A phenylalanine on one of the target's helices sat in the middle of this site, surrounded by loop and framework residues of a nanobody. The target was a bacterial polymerase nucleotidyl transferase domain-containing protein. However believable they look, all structures and binding effects here were computed, not measured.

Target sequence: MNKVYILKFLKDHKKELKENFGLVRIGLFGSYAKDMANDESDIDIYVEFKDKNFKNIAGLWNYLEEQFSKKVDLFYIHKNMRKSLKNNIEKEVIYG

Starting nanobody: QVQLQESGGGLVQPGGSLRLSCAASGFIFSDEEWSWVRQAPGEGREWVSSISGDGRFKYYADSVKGRFTIARDNVKNTLYLLMDSLKSDDTAVYYCAKISLDELTGKPERYWGQGTQVTVSS

Co-folded model of the target and the binder:
């Protein structure tokens, strides 16, 4: 599991992910995006939803964990999200 | 700490009915969506139904519309799923679930119960 594999998956399935889970865009950040991940690293995913609800959030989260066979940490844009955290993610995120 | 406990599953014949309950303890999320999800053997989890925090808006998967009814009791902190006209395809473990947002981090938290088995068999 590495950066190239994850980004290829997000790109290859972009239309399906958008249609099935109501998202605007999806990206990789954190240790995998920086090529610093090890076998214990979680996959950090940053997503902007068009339609935020349980079905879309939980559906995407479960789908990615099933496809990658690894724990996924899902982050999405929220009005109360700390600006420093958002800015740090956006500096390193690579969108699919 | 939030804990979710499902109950009310069992064995039922096609066309039968069951009522599932989910008791929550530790914290009350009266403004948050609650949901039912099911998982058949060898399959992924399938969203079944969701209900808004105040109970005014109810949503159903196409496969269960007209047969299942979701409800909540915010005083008892309990979620319900009334299942009518059950079919063999409804056989699954049913989980109550919710997602809560950590307002500081923007990171969602997943809460799942242990599940209750529903078996529809002739």
């Amino acid at each position: 599991m590495n950066k190239v594999y994850i980004l290829k998956f997000l790109k290859d399935h972009k239309k399906e992910l958008k249609e099935n889970f109501g998202l605007v865009r999806i990206g990789l950040f954190g240790s995998y995006a920086k090529d610093m991940a090890n076998d214990e690293s979680d996959i950090d995913i940053y997503v902007e939803f068009k339609d935020k609800n349980f079905k879309n959030i939980a559906g995407l989260w479960n789908y990615l964990e099933e496809q990658f066979s690894k724990k996924v940490d899902l982050f999405y844009i929220h009005k109360n999200m700390r600006k420093s955290l958002k800015n740090n993610i956006e500096k390193e995120v690579i969108y699919g | 700490q939030v804990q979710l406990q499902e109950s009310g599953g069992g064995l039922v014949q096609p066309g039968g009915s069951l009522r599932l309950s989910c008791a929550a303890s530790g914290f009350i999320f009266s403004d948050e969506e609650w949901s039912w999800v099911r998982q058949a053997p060898g399959e992924g989890r399938e969203w079944v139904s969701s209900i808004s925090g105040d109970g005014r808006f109810k949503y159903y998967a196409d496969s269960v519309k007209g047969r299942f009814t979701i409800a909540r009791d915010n005083v008892k902190n309990t979620l319900y799923l009334l299942m009518d006209s059950l079919k063999s395809d409804d056989t699954a473990v049913y989980y109550c679930a919710k997602i809560s947002l950590d307002e500081l981090t923007g990171k969602p938290e997943r809460y799942w119960g242990q599940g209750t088995q529903v078996t529809v068999s002739s």

Numbering runs sequentially along each chain, not by an antibody scheme. The target's phenylalanine, Phe54, lay against binder Glu33 and Ser35 in CDR1, Val37 and Trp47 in the framework, and Ala97 and Ile99 in CDR3. Each mutant was compared with the parent, meaning the best design up to that point.

The first mutant carried I99P, replacing an isoleucine that rested on target Phe54, Ile57 and Ala58. It scored far below the parent, and no reliable pose emerged. Proline restricts the backbone and lacks an amide hydrogen, so it may have distorted the base of CDR3.

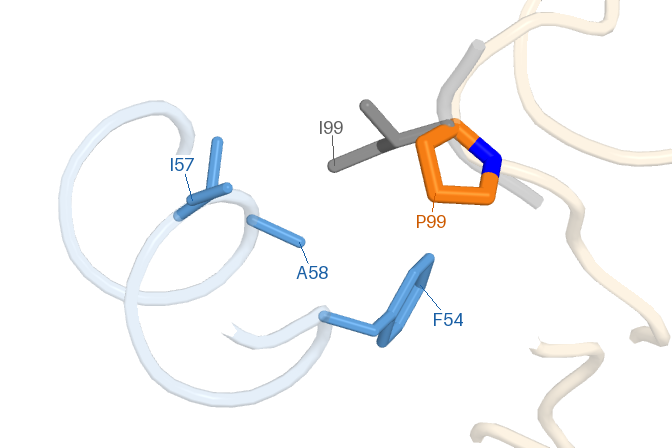
I99P laid onto the parent's pose, with the old side chain gray, the new one orange, and target Phe54, Ile57 and Ala58 blue. Only one of the repeated predictions is pictured each time, with dashes for its possible hydrogen bonds; only those that persist from model to model count as bonds in the text.

I99R put arginine in place of the same isoleucine. Predicted binding was much weaker, and again the binder could not be placed with confidence. Burying a charge against those nonpolar side chains was probably costly.

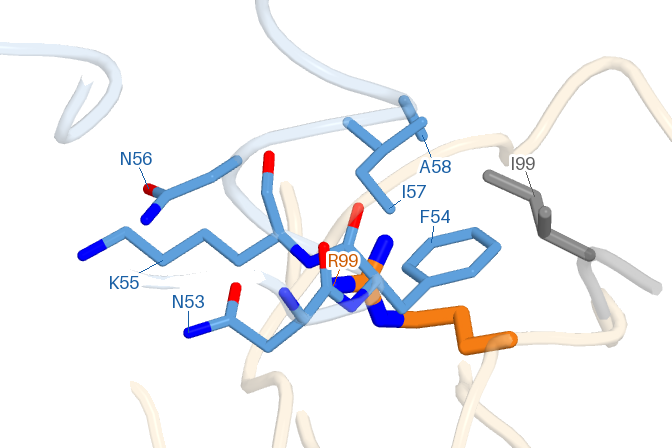
I99R laid onto the parent's pose, beside target residues Asn53 through Ala58.

Farther along CDR3, E103P replaced a glutamate that hydrogen-bonded to target Asn80. This mutant was far superior by the score and became the parent. Pro103 only grazed target Arg82, but the pose shifted: binder Asp31 formed a salt bridge with target Lys79, binder Glu33 met target Asn53, and binder Leu101 traded target Tyr76 for Asn80. Binder Leu104 lost its backbone hydrogen bond to target Arg82. Either removing the charge or stiffening the loop could have helped.

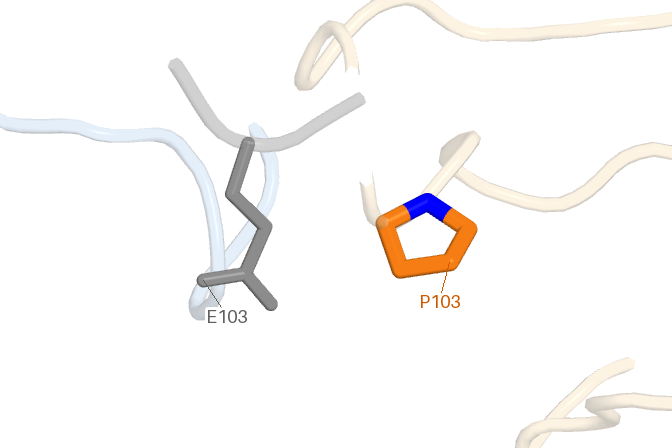
E103P with the old binder laid onto the new pose and no target residue near enough to draw.

In CDR1, E33W replaced a glutamate that touched target Asn53 and Phe54 and hydrogen-bonded to the latter's backbone. The modelled interaction got much weaker. Tryptophan touched both residues but lost the hydrogen bond, while binder Asp31 lost its salt bridge and binder Val37 and Ile99 left target Phe54 and Ala58, respectively. The carboxylate had probably served as an anchor that a bulky ring could not provide.

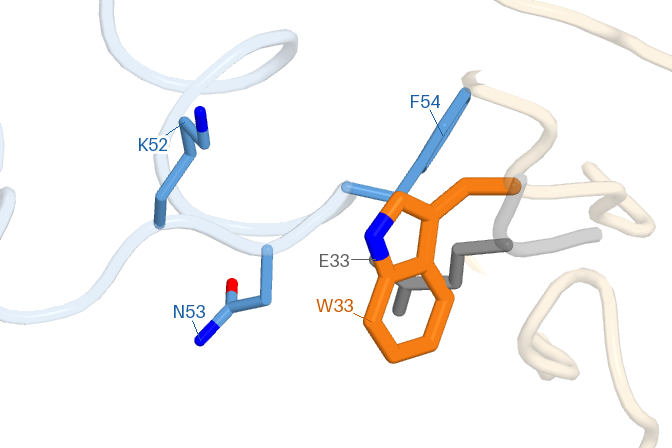
E33W beside target Lys52, Asn53 and Phe54.

I99Y offered an aromatic ring to target Phe54, Ile57 and Ala58, the isoleucine's partners. By the model, this mutant was far less likely to bind. Tyrosine kept those contacts, but binder Pro108 left target Trp61, and binder Arg110 lost a hydrogen bond to target Asn62. Accommodating the ring's polar hydroxyl may have disturbed the loop.

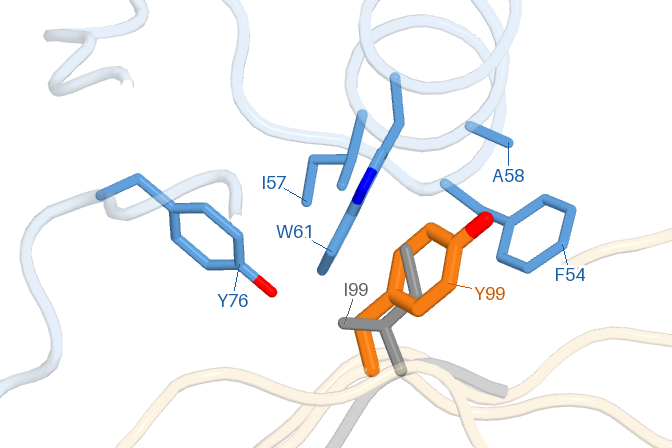
I99Y among target Phe54, Ile57, Ala58, Trp61 and Tyr76.

T105D changed a CDR3 threonine that lightly brushed target Arg82. It scored below the parent. Aspartate skimmed target Arg82 and Leu85 without forming a salt bridge, although binder Lys107 gained packing against target Asp73. The new charge may have given up contact with water for little return.

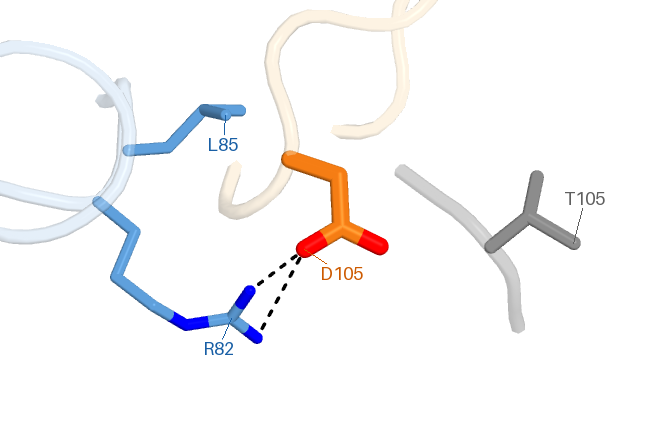
T105D near target Arg82 and Leu85, with the old binder laid onto the new pose.

P108Y replaced a CDR3 proline lying against target Trp61, Phe75 and Tyr76. Predicted binding was stronger, and the substitution was carried forward alongside E103P. Tyrosine kept those partners, reached target Val47, Ile57 and Leu74, and made a backbone hydrogen bond with that leucine. Nearby, binder Pro103 gained packing on target His78 and a backbone bond to Met81. Binder Leu101 moved from target His78 and Asn80 to Tyr76, and binder Asp31 lost its salt bridge. The ring probably filled a hydrophobic pocket between helix and strands, while the amide hydrogen that proline lacks may have allowed pairing with the strand.

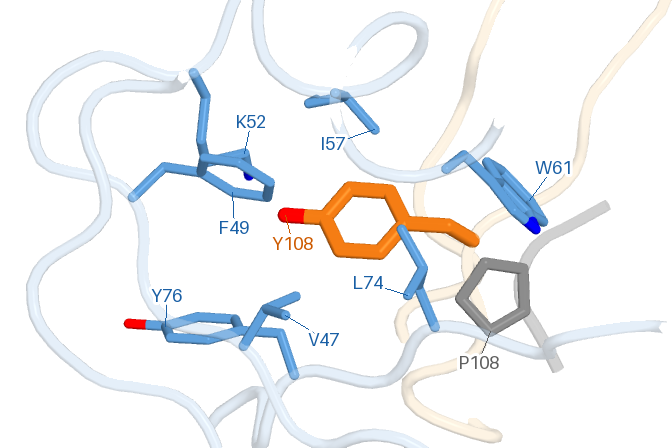
P108Y among target Val47, Phe49, Ile57, Trp61, Leu74 and Tyr76.

In CDR2, S50L enlarged a serine at the fringe of target Phe54. The result was far inferior by the score. Leucine made equally faint contact, and binder Tyr108 gained target Phe49. These contacts did not explain the drop, though crowding within the binder was one possibility.

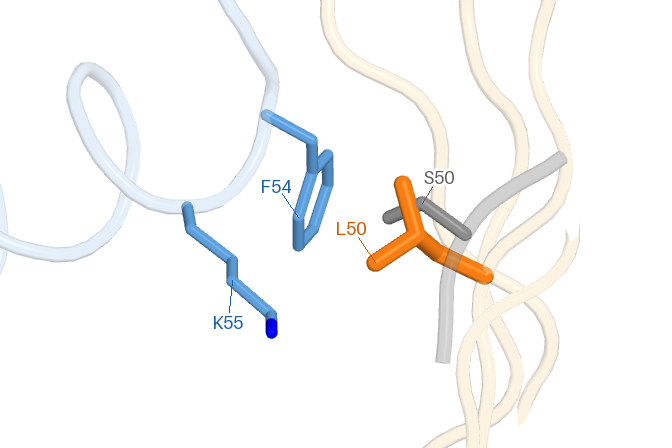
S50L beside target Phe54 and Lys55.

I99R was then tried in the E103P+P108Y parent, where the isoleucine still touched target Phe54, Ile57 and Ala58. The mutant scored far below that parent and gave no trustworthy pose. The added contacts of binder Tyr108 evidently could not offset an arginine here.

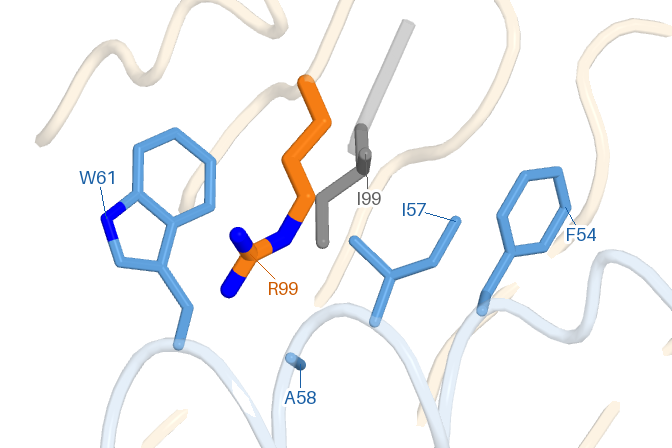
I99R with target Phe54, Ile57, Ala58 and Trp61.

P103N replaced the proline that leaned on target His78 and paired with the backbone of Met81. Predicted binding was about the same, so the parent stayed. Asparagine preserved both contacts and added a hydrogen bond to target His78, suggesting that proline's rigidity was dispensable in this background.

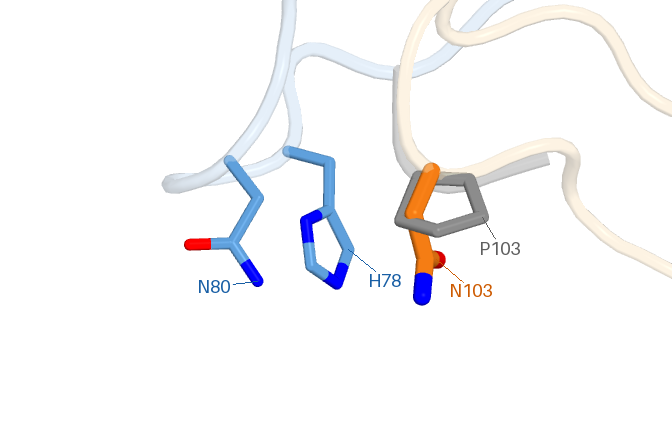
P103N beside target His78 and Asn80.

L104A shortened a CDR3 leucine whose backbone, in this parent, was again hydrogen-bonded to that of target Arg82. The mutant scored level with the parent and was not kept. Alanine made the same bond, so the leucine side chain had probably contributed little.

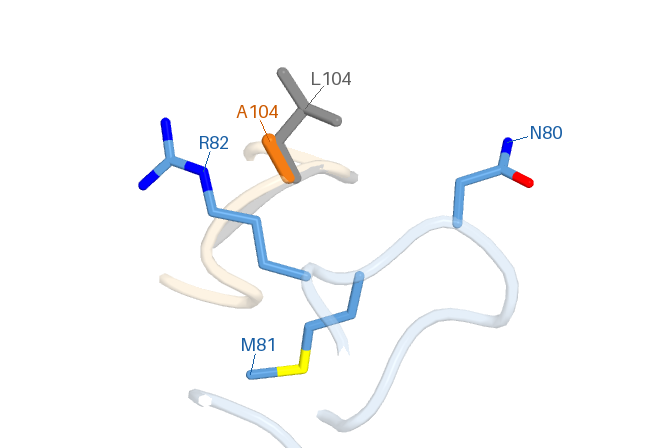
L104A alongside target Asn80, Met81 and Arg82.

With I99E, an acid took the isoleucine's place against target Phe54, Ile57 and Ala58. The modelled interaction got weaker. Glutamate retained these contacts and hydrogen-bonded to the backbone of target Ala58, but that probably did not repay the cost of moving a carboxylate from water onto a greasy surface.

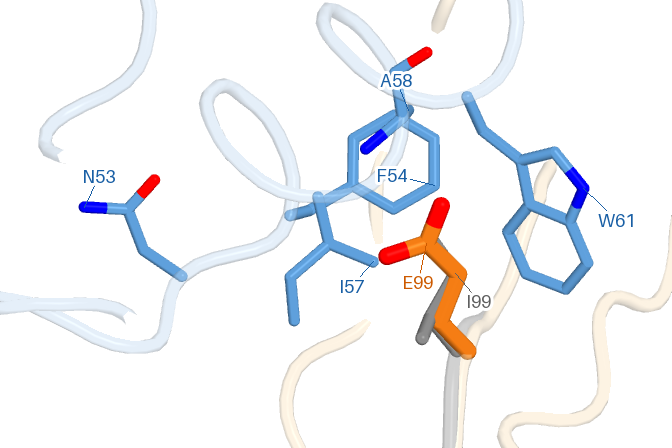
I99E among target Asn53, Phe54, Ile57, Ala58 and Trp61.

L104I swapped the leucine bonded to target Arg82 for its beta-branched isomer. By the model, binding was about as likely as before, and the parent was retained. Isoleucine kept the backbone bond and also lay against the arginine, an extra contact that apparently counted for little.

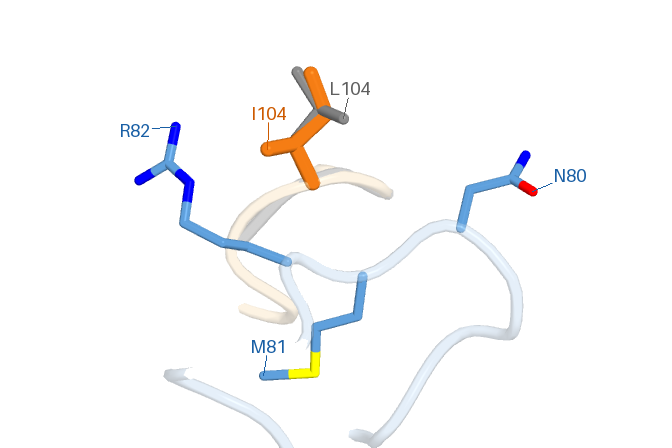
L104I alongside target Asn80, Met81 and Arg82.

P103Q put glutamine where proline met target His78 and Met81. It roughly tied with the parent and was set aside. Glutamine held both contacts and hydrogen-bonded to target Asn80, while binder Leu101 regained target His78. Because glutamine resembles an uncharged glutamate, the earlier gain from E103P plausibly came from losing the charge, though the parents differed.

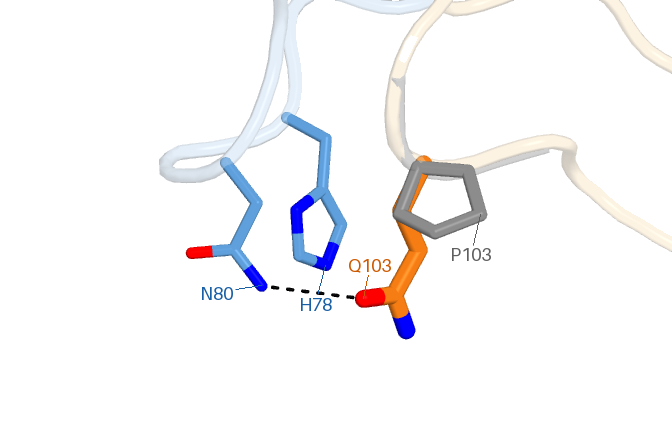
P103Q beside target His78 and Asn80.

L104Y brought a ring to the position where leucine paired with the backbone of target Arg82. The modelled interaction hardly changed, and leucine stayed. The backbone bond survived, although binder Thr105 lost its packing on target Leu85. This position seemed to work through its main chain, whatever the size of the side chain.

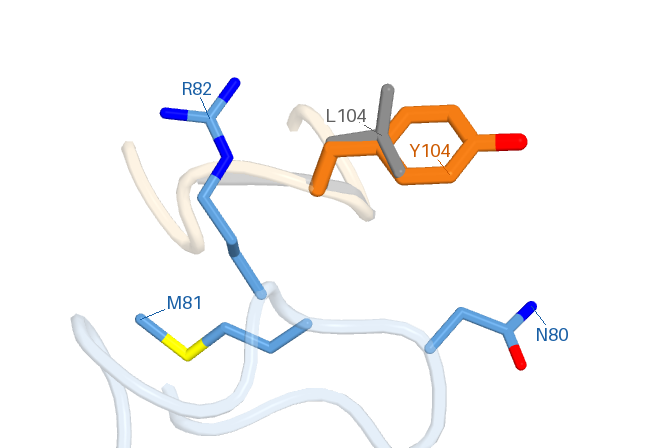
L104Y alongside target Asn80, Met81 and Arg82.

W34M changed a CDR1 tryptophan that had no persistent contact with the target. The mutant scored above the parent and replaced it. Methionine made no lasting contact either, so the interface offered no explanation. This position usually faces a nanobody's core, where a smaller, flexible side chain might have helped seat the neighboring binder residues Glu33 and Ser35.

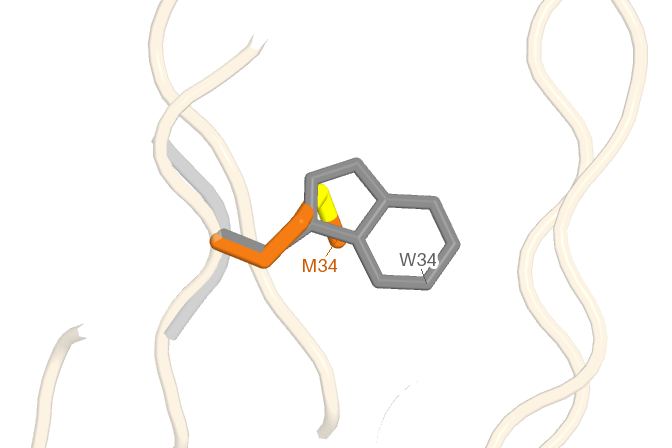
W34M, with no target residue close enough to be shown.

In that new parent, I99W exchanged the isoleucine on target Phe54, Ile57 and Ala58 for the largest side chain. Predicted binding was essentially unchanged, and the substitution was not adopted. Tryptophan kept target Phe54 and Ile57 and traded Ala58 for Lys52 and Asn53. Binder Trp47 left target Phe54, while binder Tyr108 reached target Phe49 and binder Arg110 hydrogen-bonded to target Asn62. Gains and losses may have cancelled. Bulk alone therefore seemed an unlikely reason for tyrosine's poor result here, although that mutant had a different parent.

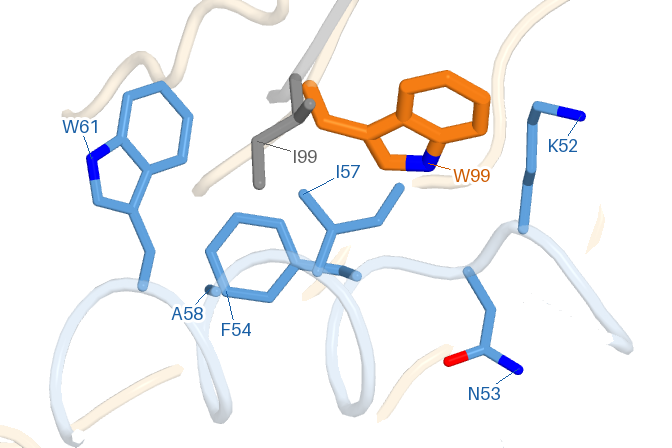
I99W among target Lys52, Asn53, Phe54, Ile57, Ala58 and Trp61.

The best design overall was W34M+E103P+P108Y, which scored far above the start and had a confidently predicted interface.

Its sequence: QVQLQESGGGLVQPGGSLRLSCAASGFIFSDEEMSWVRQAPGEGREWVSSISGDGRFKYYADSVKGRFTIARDNVKNTLYLLMDSLKSDDTAVYYCAKISLDPLTGKYERYWGQGTQVTVSS

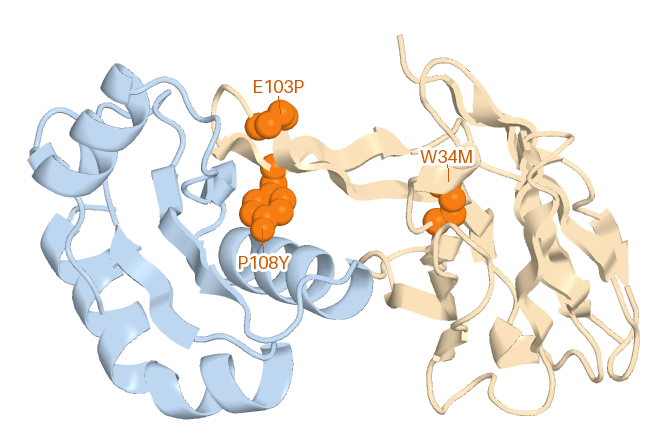
The whole final complex, with the target pale blue, the binder pale orange and the side chains of W34M+E103P+P108Y as orange spheres.

Taken together, the predictions favored a binder that enclosed target Phe54 and ran CDR3 along the neighboring strand and loop. Around that phenylalanine, they preferred a hydrogen-bonding glutamate at binder position 33, a small serine at 50, and a hydrophobic isoleucine or tryptophan at 99, with methionine away from the interface at 34. Along the strand, they favored tyrosine at binder position 108, reaching toward target Val47, Ile57 and Trp61 while pairing with the backbone of Leu74.

Binder position 103 did best uncharged, as proline, asparagine or glutamine, and 104 accepted every side chain tried. Salt bridges from binder Lys107 to target Asp73 and from binder Arg110 to target Glu65 were present at both start and finish, though neither was tested by substitution. The binder changes to avoid, by these predictions, were proline, tyrosine or a charge at 99, an acid at 103 or 105, tryptophan at 33 and leucine at 50.